Target, acyl carrier protein from Bacteroidota: MDTIITQTEQLRSFISEITFKEIDEITEDTLLFEEGVFDSLGFLSLISFISENFGIEVENDELNEENFQSIKSVISFISKKKNVLE

Starting design, a 91-residue minibinder: SEEEEEAAARALEAAREAREVVGELYRLLRVGRRNREEALRRAERLLRGAKTSLAQVAVFLWRIFLARGDFERAREQVDKVLGLVEEIEAQ

The two are predicted to dock like this:
Amino acid sequence: MDTIITQTEQLRSFISEITFKEIDEITEDTLLFEEGVFDSLGFLSLISFISENFGIEVENDELNEENFQSIKSVISFISKKKNVLE
Amino acid sequence: SEEEEEAAARALEAAREAREVVGELYRLLRVGRRNREEALRRAERLLRGAKTSLAQVAVFLWRIFLARGDFERAREQVDKVLGLVEEIEAQ
Repeated sequence: MDTIITQTEQLRSFISEITFKEIDEITEDTLLFEEGVFDSLGFLSLISFISENFGIEVENDELNEENFQSIKSVISFISKKKNVLE
Repeated sequence: SEEEEEAAARALEAAREAREVVGELYRLLRVGRRNREEALRRAERLLRGAKTSLAQVAVFLWRIFLARGDFERAREQVDKVLGLVEEIEAQ
């Protein structure tokens, strides 16, 4: 059911909503830690969104720049976690 | 309701941990101005020990900006978390 395209669009929509940026400003290559994209509260919301909507738990050692620097990175992380759990 | 009371208790627990972590992160900004590698090592241990998402995110974002040498943004992340902690505690 959940494809990479659907998950990408869900995540883009969520990020657009919490950052108040237009969805066309949010691409899979957008760097989430650059000025104007995320702050601490937005990122906390993202972690909660991932847990609630994709059913995965982000471990402390997984909370790193490689996994979370961009939407593409987050989607790759989610896919890897779901494959292991399946 | 019981659900509201349980959610409030979890928020207060997160706020207690986050306040402890925020205090350490402010101190580590001072350490980092003299020895960035030491500050990052201490923050890594702090992240590994964090139990709540609020604390984990605070340390994570702080570490990213400190590693880039952006002390101002690192401090701003801690300021924002402290603000949320104070709001929770005011409940």

The site on the target combined hydrophobic residues (Phe33, Phe38, Leu41, Phe43, Leu44, Ile47, Leu63, Phe68), acidic ones (Glu34, Glu35, Asp39, Glu65) and the polar Ser40, Asn60 and Asn64. The starting binder met it with helices 3 and 4, the end of helix 2 and the following loop. Every structure and binding outcome described here was computed, not measured.

Candidate 1 made one swap in helix 3, V57A. The predicted outcome for binding was a large improvement. Binder Val57 had rested against target Ser40, Phe43 and Leu44. Ala57 kept the Leu44 contact and formed a backbone hydrogen bond to Ser40, while binder Ile64 and Lys80 reached target Glu65 and Leu41, respectively. The branched valine had probably been too bulky for the helix to settle closely. This design became the incumbent, the best so far and the base for further swaps.

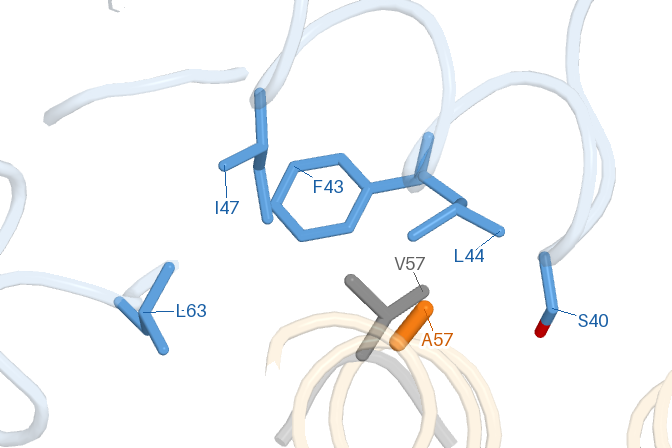
V57A beside target Ser40, Phe43 and Leu44, with the old side chain gray, the new one orange and the target's residues blue. In every panel, a dashed line is a polar contact in that particular model; the text goes by what most predictions agree on, which may be fewer bonds.

Relative to the incumbent, A57G, K80H and V81F made candidate 2 a far poorer predicted binder. Binder Gly57 only grazed target Phe43 and Leu44, and His80 lost the lysine's salt bridge to target Asp39, although Phe81 reached target Ser40. Removing the alanine's methyl may have cost both contact and helix stability, but that swap was not isolated.

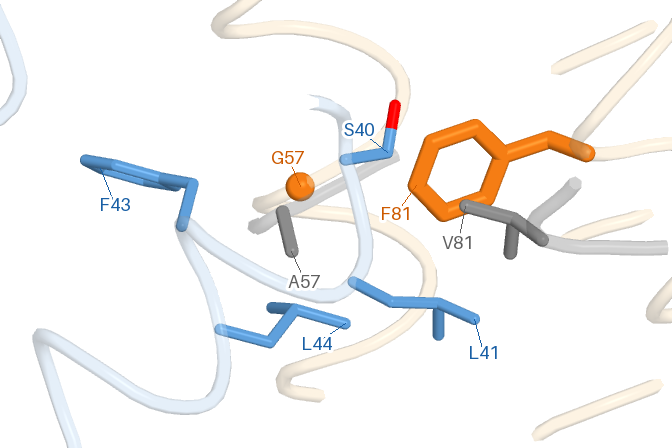
A57G and V81F with target Ser40, Leu41, Phe43 and Leu44.

Checked A58L in silico as candidate 3; it looked like a downgrade. Binder Ala58 had made no steady target contact, and the leucine merely brushed target Ser40. Despite some gains along helix 3, binder Ala57 lost its hydrogen bond, and Lys80 and Leu84 came away from target Leu41, suggesting a shift in how the helices sat.

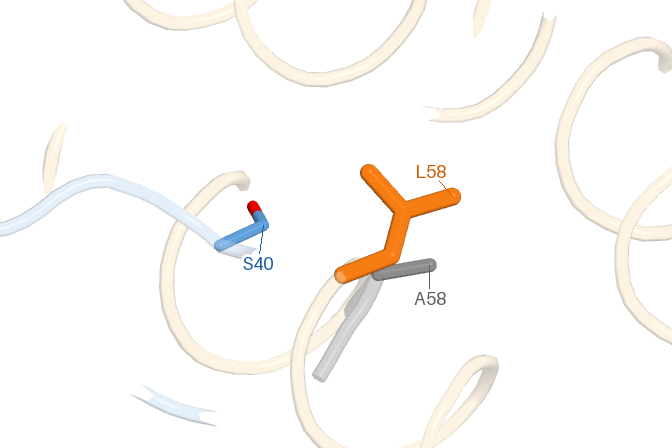
A58L with target Ser40.

Candidate 4 introduced L47Y, R48P and V81I. The computed outcome was a steep decline in binding. Binder Tyr47 kept the leucine's contacts and Ile81 met target Ser40, but Pro48 lost the backbone hydrogen bond to target Asn60, and Ala57 lost its bond to target Ser40. Proline may have distorted the end of helix 2.

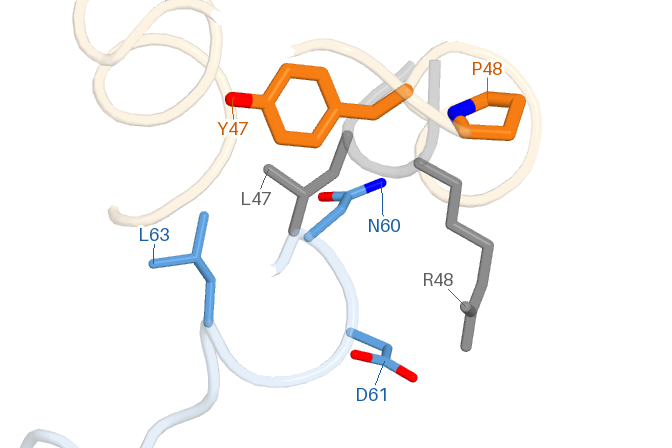
L47Y and R48P with target Asn60, Asp61 and Leu63.

Against the incumbent, F60V, I64K and K80M made candidate 5 a much poorer binder in the prediction. It could not be placed reliably on the target. Binder Phe60 had sat among target Phe33, Phe43, Leu63, Asn64 and Phe68, with binder Ile64 also covering Phe33. Shrinking one and charging the other plausibly broke up this hydrophobic cluster, while methionine could not keep the salt bridge to target Asp39.

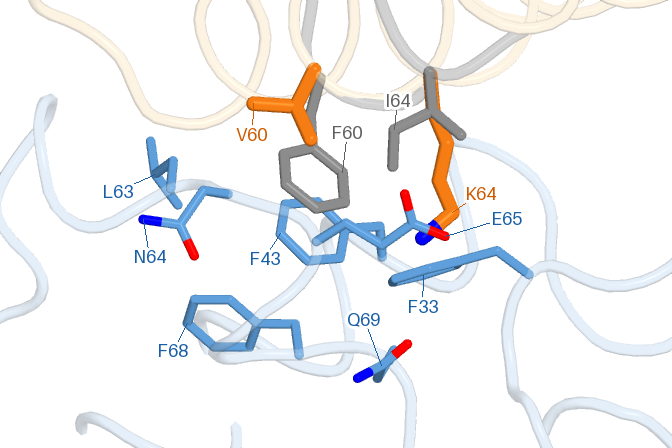
F60V and I64K laid onto the incumbent's pose, with target Phe33, Phe43, Leu63 and Glu65.

Candidate 6, E44R, was checked in silico and looked like a large downgrade. Neither glutamate nor arginine at this helix 2 position held a steady target contact, and the only change was that binder Leu61 met target Ser40. The contacts did not explain the result.

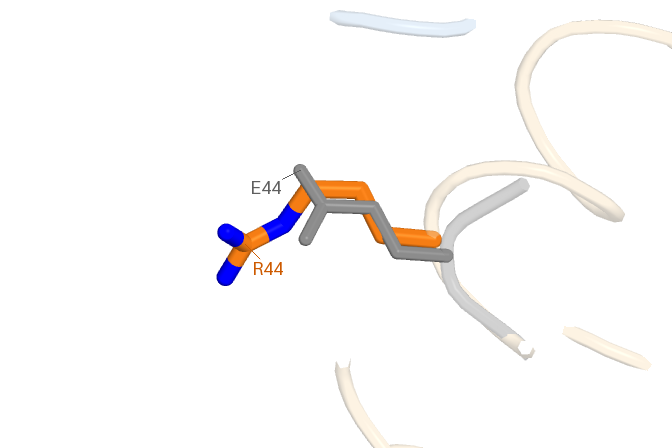
E44R, with no target residue near enough to draw.

Candidate 7 carried S53I, F60K and R73S. Predicted binding declined sharply, and no dependable bound arrangement emerged. Binder Ser53 had only skimmed target Leu44 and Ile47, and Arg73 had leaned on target Glu35. A charged lysine in the largely nonpolar seat of binder Phe60 was the likeliest cause, though not separated from the others.

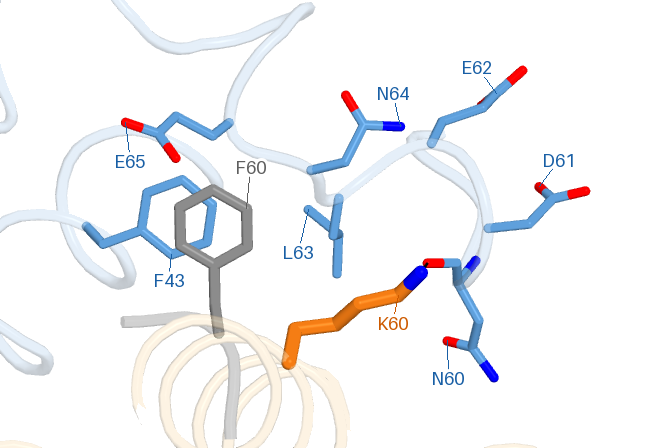
F60K with target Phe43, Leu63, Asn64 and Glu65.

Relative to the incumbent, L47V, A50G and K80G made candidate 8 a poorer modelled binder. Binder Val47 lost the leucine's hold on target Asn60 and Leu63, and Gly80 gave up target Asp39 and Leu41. The binder's loop found new backbone hydrogen bonds, from Gly50 to target Glu59 and from Lys51 to target Asn60, but binder Gln56 and Ala57 lost their hydrogen bonds. The new loop contacts apparently did not make up for the losses.

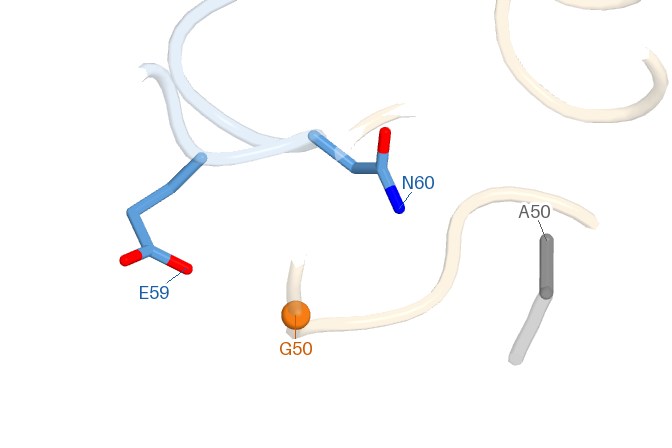
A50G with target Glu59 and Asn60, the old binder laid onto the new pose.

Checked A50Y in silico as candidate 9; it looked like a downgrade. Binder Tyr50 kept the alanine's backbone hydrogen bond to target Asn60, but its ring found no partner, and binder Arg48 lost its own bond to that asparagine. The extra bulk may have disturbed the loop.

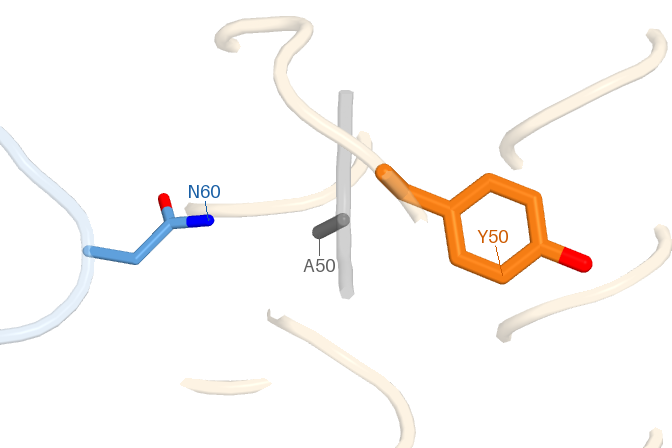
A50Y with target Asn60.

Candidate 10 combined A58L, K80I and L84Y. The predicted outcome for binding was an improvement. Binder Ile80 gave up the salt bridge but stayed against target Asp39 and Leu41, and Tyr84 kept the leucine's contact with Leu41. Binder Leu54 gained target Leu44, and Ala57 traded its hydrogen bond for contact with target Phe43. Since A58L alone had hurt, the gain plausibly came from better nonpolar cover of target Leu41, or from the swaps acting together. All three passed into the new incumbent.

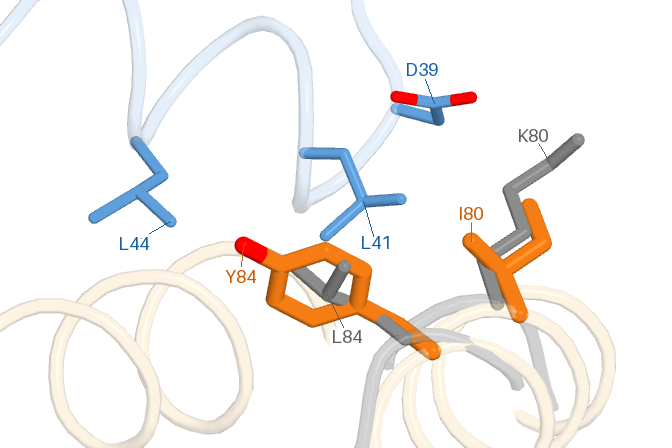
K80I and L84Y with target Asp39, Leu41 and Leu44.

Compared with this incumbent, R42E left candidate 11 an equivalent predicted binder. This helix 2 position had no steady target contact with either charge, and the swap was not kept.

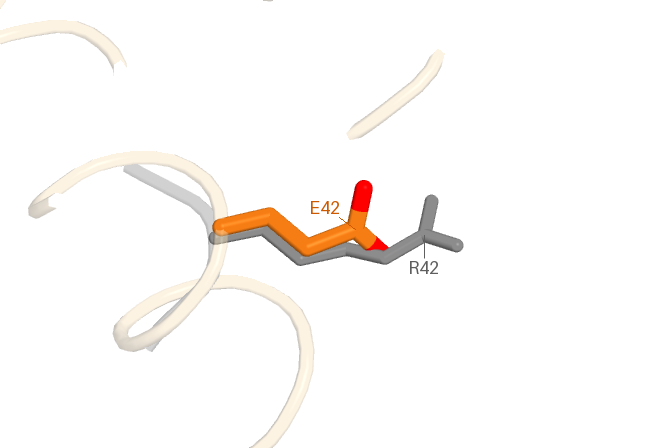
R42E, with no target residue within drawing range.

Candidate 12, with E44R, L61M and V85A, looked like a wash in silico and was set aside. Binder Met61 retained the leucine's contacts with target Phe33, Asp39, Ser40 and Phe43 and added Phe38, while binder Phe60 lost target Phe68, perhaps an even trade. Binder positions 44 and 85 stayed off the interface. Why E44R was tolerated here but not alone remained unclear.

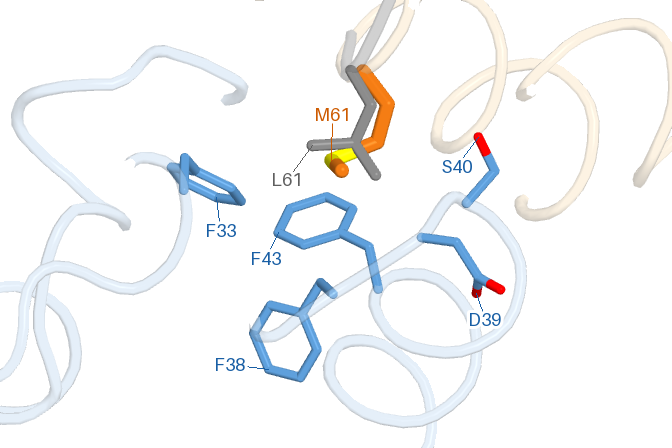
L61M with target Phe33, Phe38, Asp39, Ser40 and Phe43.

Candidate 13 brought in R48I, Q56H and L61V. Computed binding declined greatly. Binder His56 bonded to the backbone of target Asn60, but binder positions 47 and 48 lost their backbone hydrogen bonds to that residue. The shorter Val61 no longer reached target Asp39, and binder Ala57 left target Leu44. The damage could not be assigned to one swap.

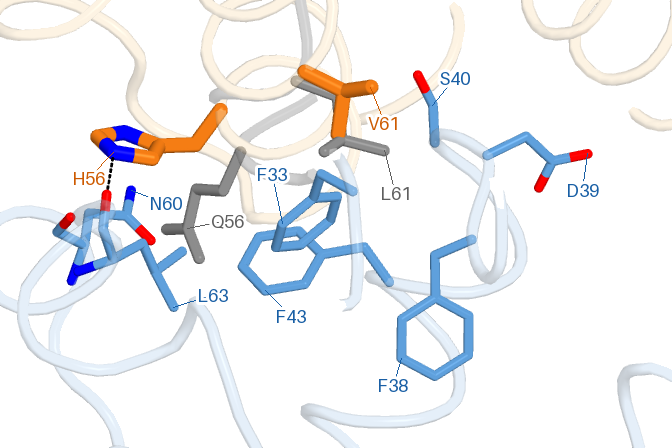
L61V and Q56H with target Phe33, Asp39, Phe43, Asn60 and Leu63.

Relative to the incumbent, E76R made candidate 14 about an equal binder in the model. Binder Glu76 had no steady partner, whereas Arg76 formed a salt bridge with target Glu35, and binder Arg73 bonded to the backbone of target Phe33. Such polar contacts compete with water, which may be why they brought no clear gain. The incumbent stayed.

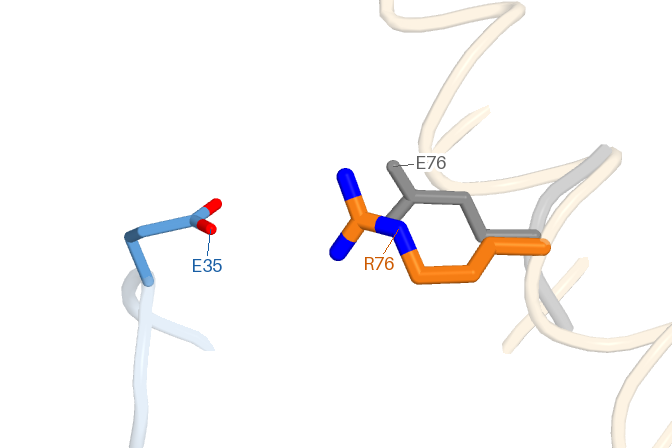
E76R with target Glu35.

Checked V22I, S53P and R63M in silico as candidate 15; it looked like an upgrade. Binder Pro53 only skimmed target Leu44 and Ile47, as the serine had, and binder positions 22 and 63 made no steady target contact. Binder Gln56 lay less closely against target Asn60 but kept its hydrogen bond. The contacts did not account for the gain, though proline might have steadied the start of helix 3. All three swaps were carried forward.

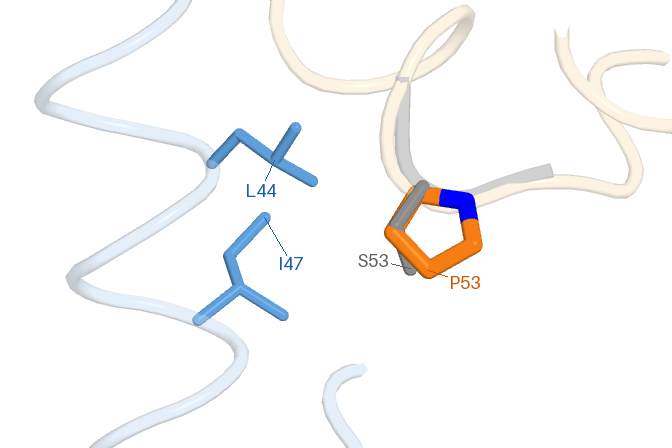
S53P with target Leu44 and Ile47.

Candidate 16 made the swaps G49T, L58A and I64F. The predicted outcome was a decline in binding. Binder Phe64 added target Glu34 to the isoleucine's contacts, while positions 49 and 58 remained marginal. Elsewhere, binder Leu54, Phe60 and Leu61 lost target Leu44, Phe68 and Asp39, respectively. Either the larger ring or the return to Ala58 could have shifted helix 3.

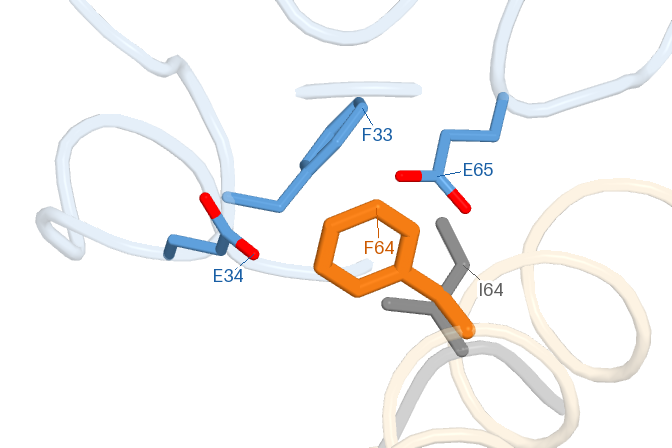
I64F with target Phe33, Glu34 and Glu65.

Against the incumbent, F60Q made candidate 17 a far poorer predicted binder. Binder Gln60 still touched target Phe43 and Leu63 and bonded to the Leu63 backbone, but lost target Phe33, Asn64 and Phe68. The backbone bonds from binder Arg48 and Ala50 to target Asn60 also went. This lone swap gave the clearest sign that a polar side chain could not stand in for the aromatic ring.

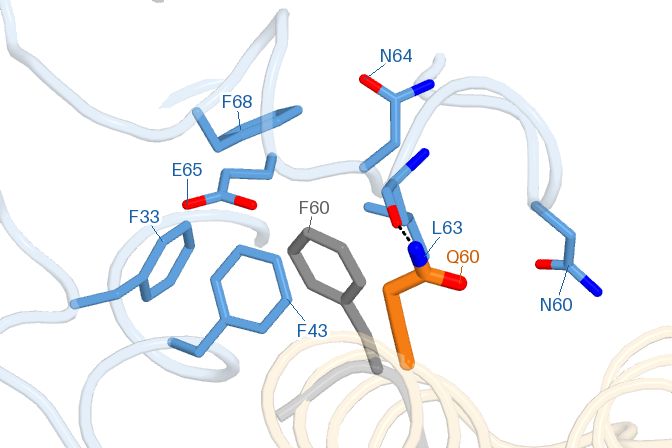
F60Q with target Phe33, Phe43, Leu63, Asn64 and Phe68.

Candidate 18, with Q56L, F60R and L61Y, looked like a severe downgrade in silico. Binder Arg60 only grazed target Leu63 and Asn64, Leu56 could not keep the glutamine's hydrogen bond to target Asn60, and binder Leu47 and Arg48 lost theirs too. Binder Tyr61 gained target Phe38, apparently small compensation for vacating the phenylalanine's seat.

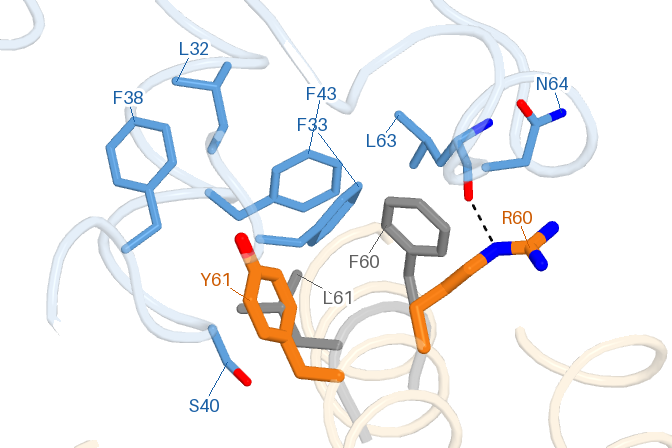
L61Y and F60R with target Phe33, Phe38, Phe43, Leu63 and Asn64.

Candidate 19 introduced I64Y, R68H and R73N. The modelled outcome for binding was a decline. Binder Tyr64 added a hydrogen bond to target Glu34 and His68 made one to target Glu65, but the Arg68 salt bridges to those glutamates were gone, and binder Asn73 fell short of target Glu35. Binder Phe60 and Leu61 also lost target Phe68 and Phe43, respectively. Removing positive charge beside this acidic patch probably contributed.

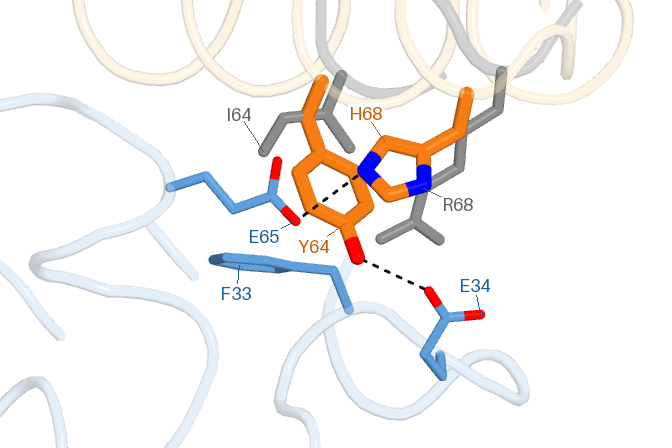
I64Y and R68H with target Phe33, Glu34 and Glu65.

The best design overall was candidate 15, which carried V22I, S53P, V57A, A58L, R63M, K80I and L84Y. It was predicted to bind far better than the start, with a confidently modelled interface.

Final sequence: SEEEEEAAARALEAAREAREVIGELYRLLRVGRRNREEALRRAERLLRGAKTPLAQALVFLWMIFLARGDFERAREQVDIVLGYVEEIEAQ

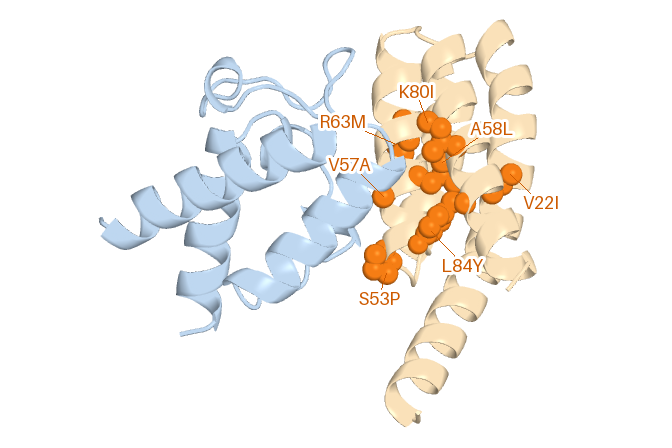
The whole final complex, with the target pale blue, the binder pale orange and the side chains that differ from the start as orange spheres.

The predictions favored a binder whose helix 3 fitted closely into the target's hydrophobic patch. Binder Phe60 was central, lying among target Phe33, Phe43, Leu63 and Phe68, and every candidate that replaced it, whether with valine, lysine, glutamine or arginine, fared far worse. Binder position 57 did best with a small side chain: alanine far outdid valine, while glycine appeared only in a losing combination. Medium-sized nonpolar residues suited binder positions 61 and 64, with leucine and isoleucine retained and methionine tolerated at 61.

Around that core, the favored designs held target Asn60 through binder Gln56 and the backbone of Leu47, Arg48 and Ala50, and met the target's glutamates with Arg68 and Arg73. On helix 4, Gln77 bonded to target Ser40, while Ile80 and Tyr84 covered target Leu41 without needing a salt bridge to target Asp39. Those last two residues, like Pro53, were supported only as parts of combinations. The predictions argued against charge or polarity at binder position 60, tyrosine at 50, and combinations that loosened the hold on target Asn60 or removed the arginines facing the acidic patch. An extra salt bridge at the edge did not by itself improve predicted binding.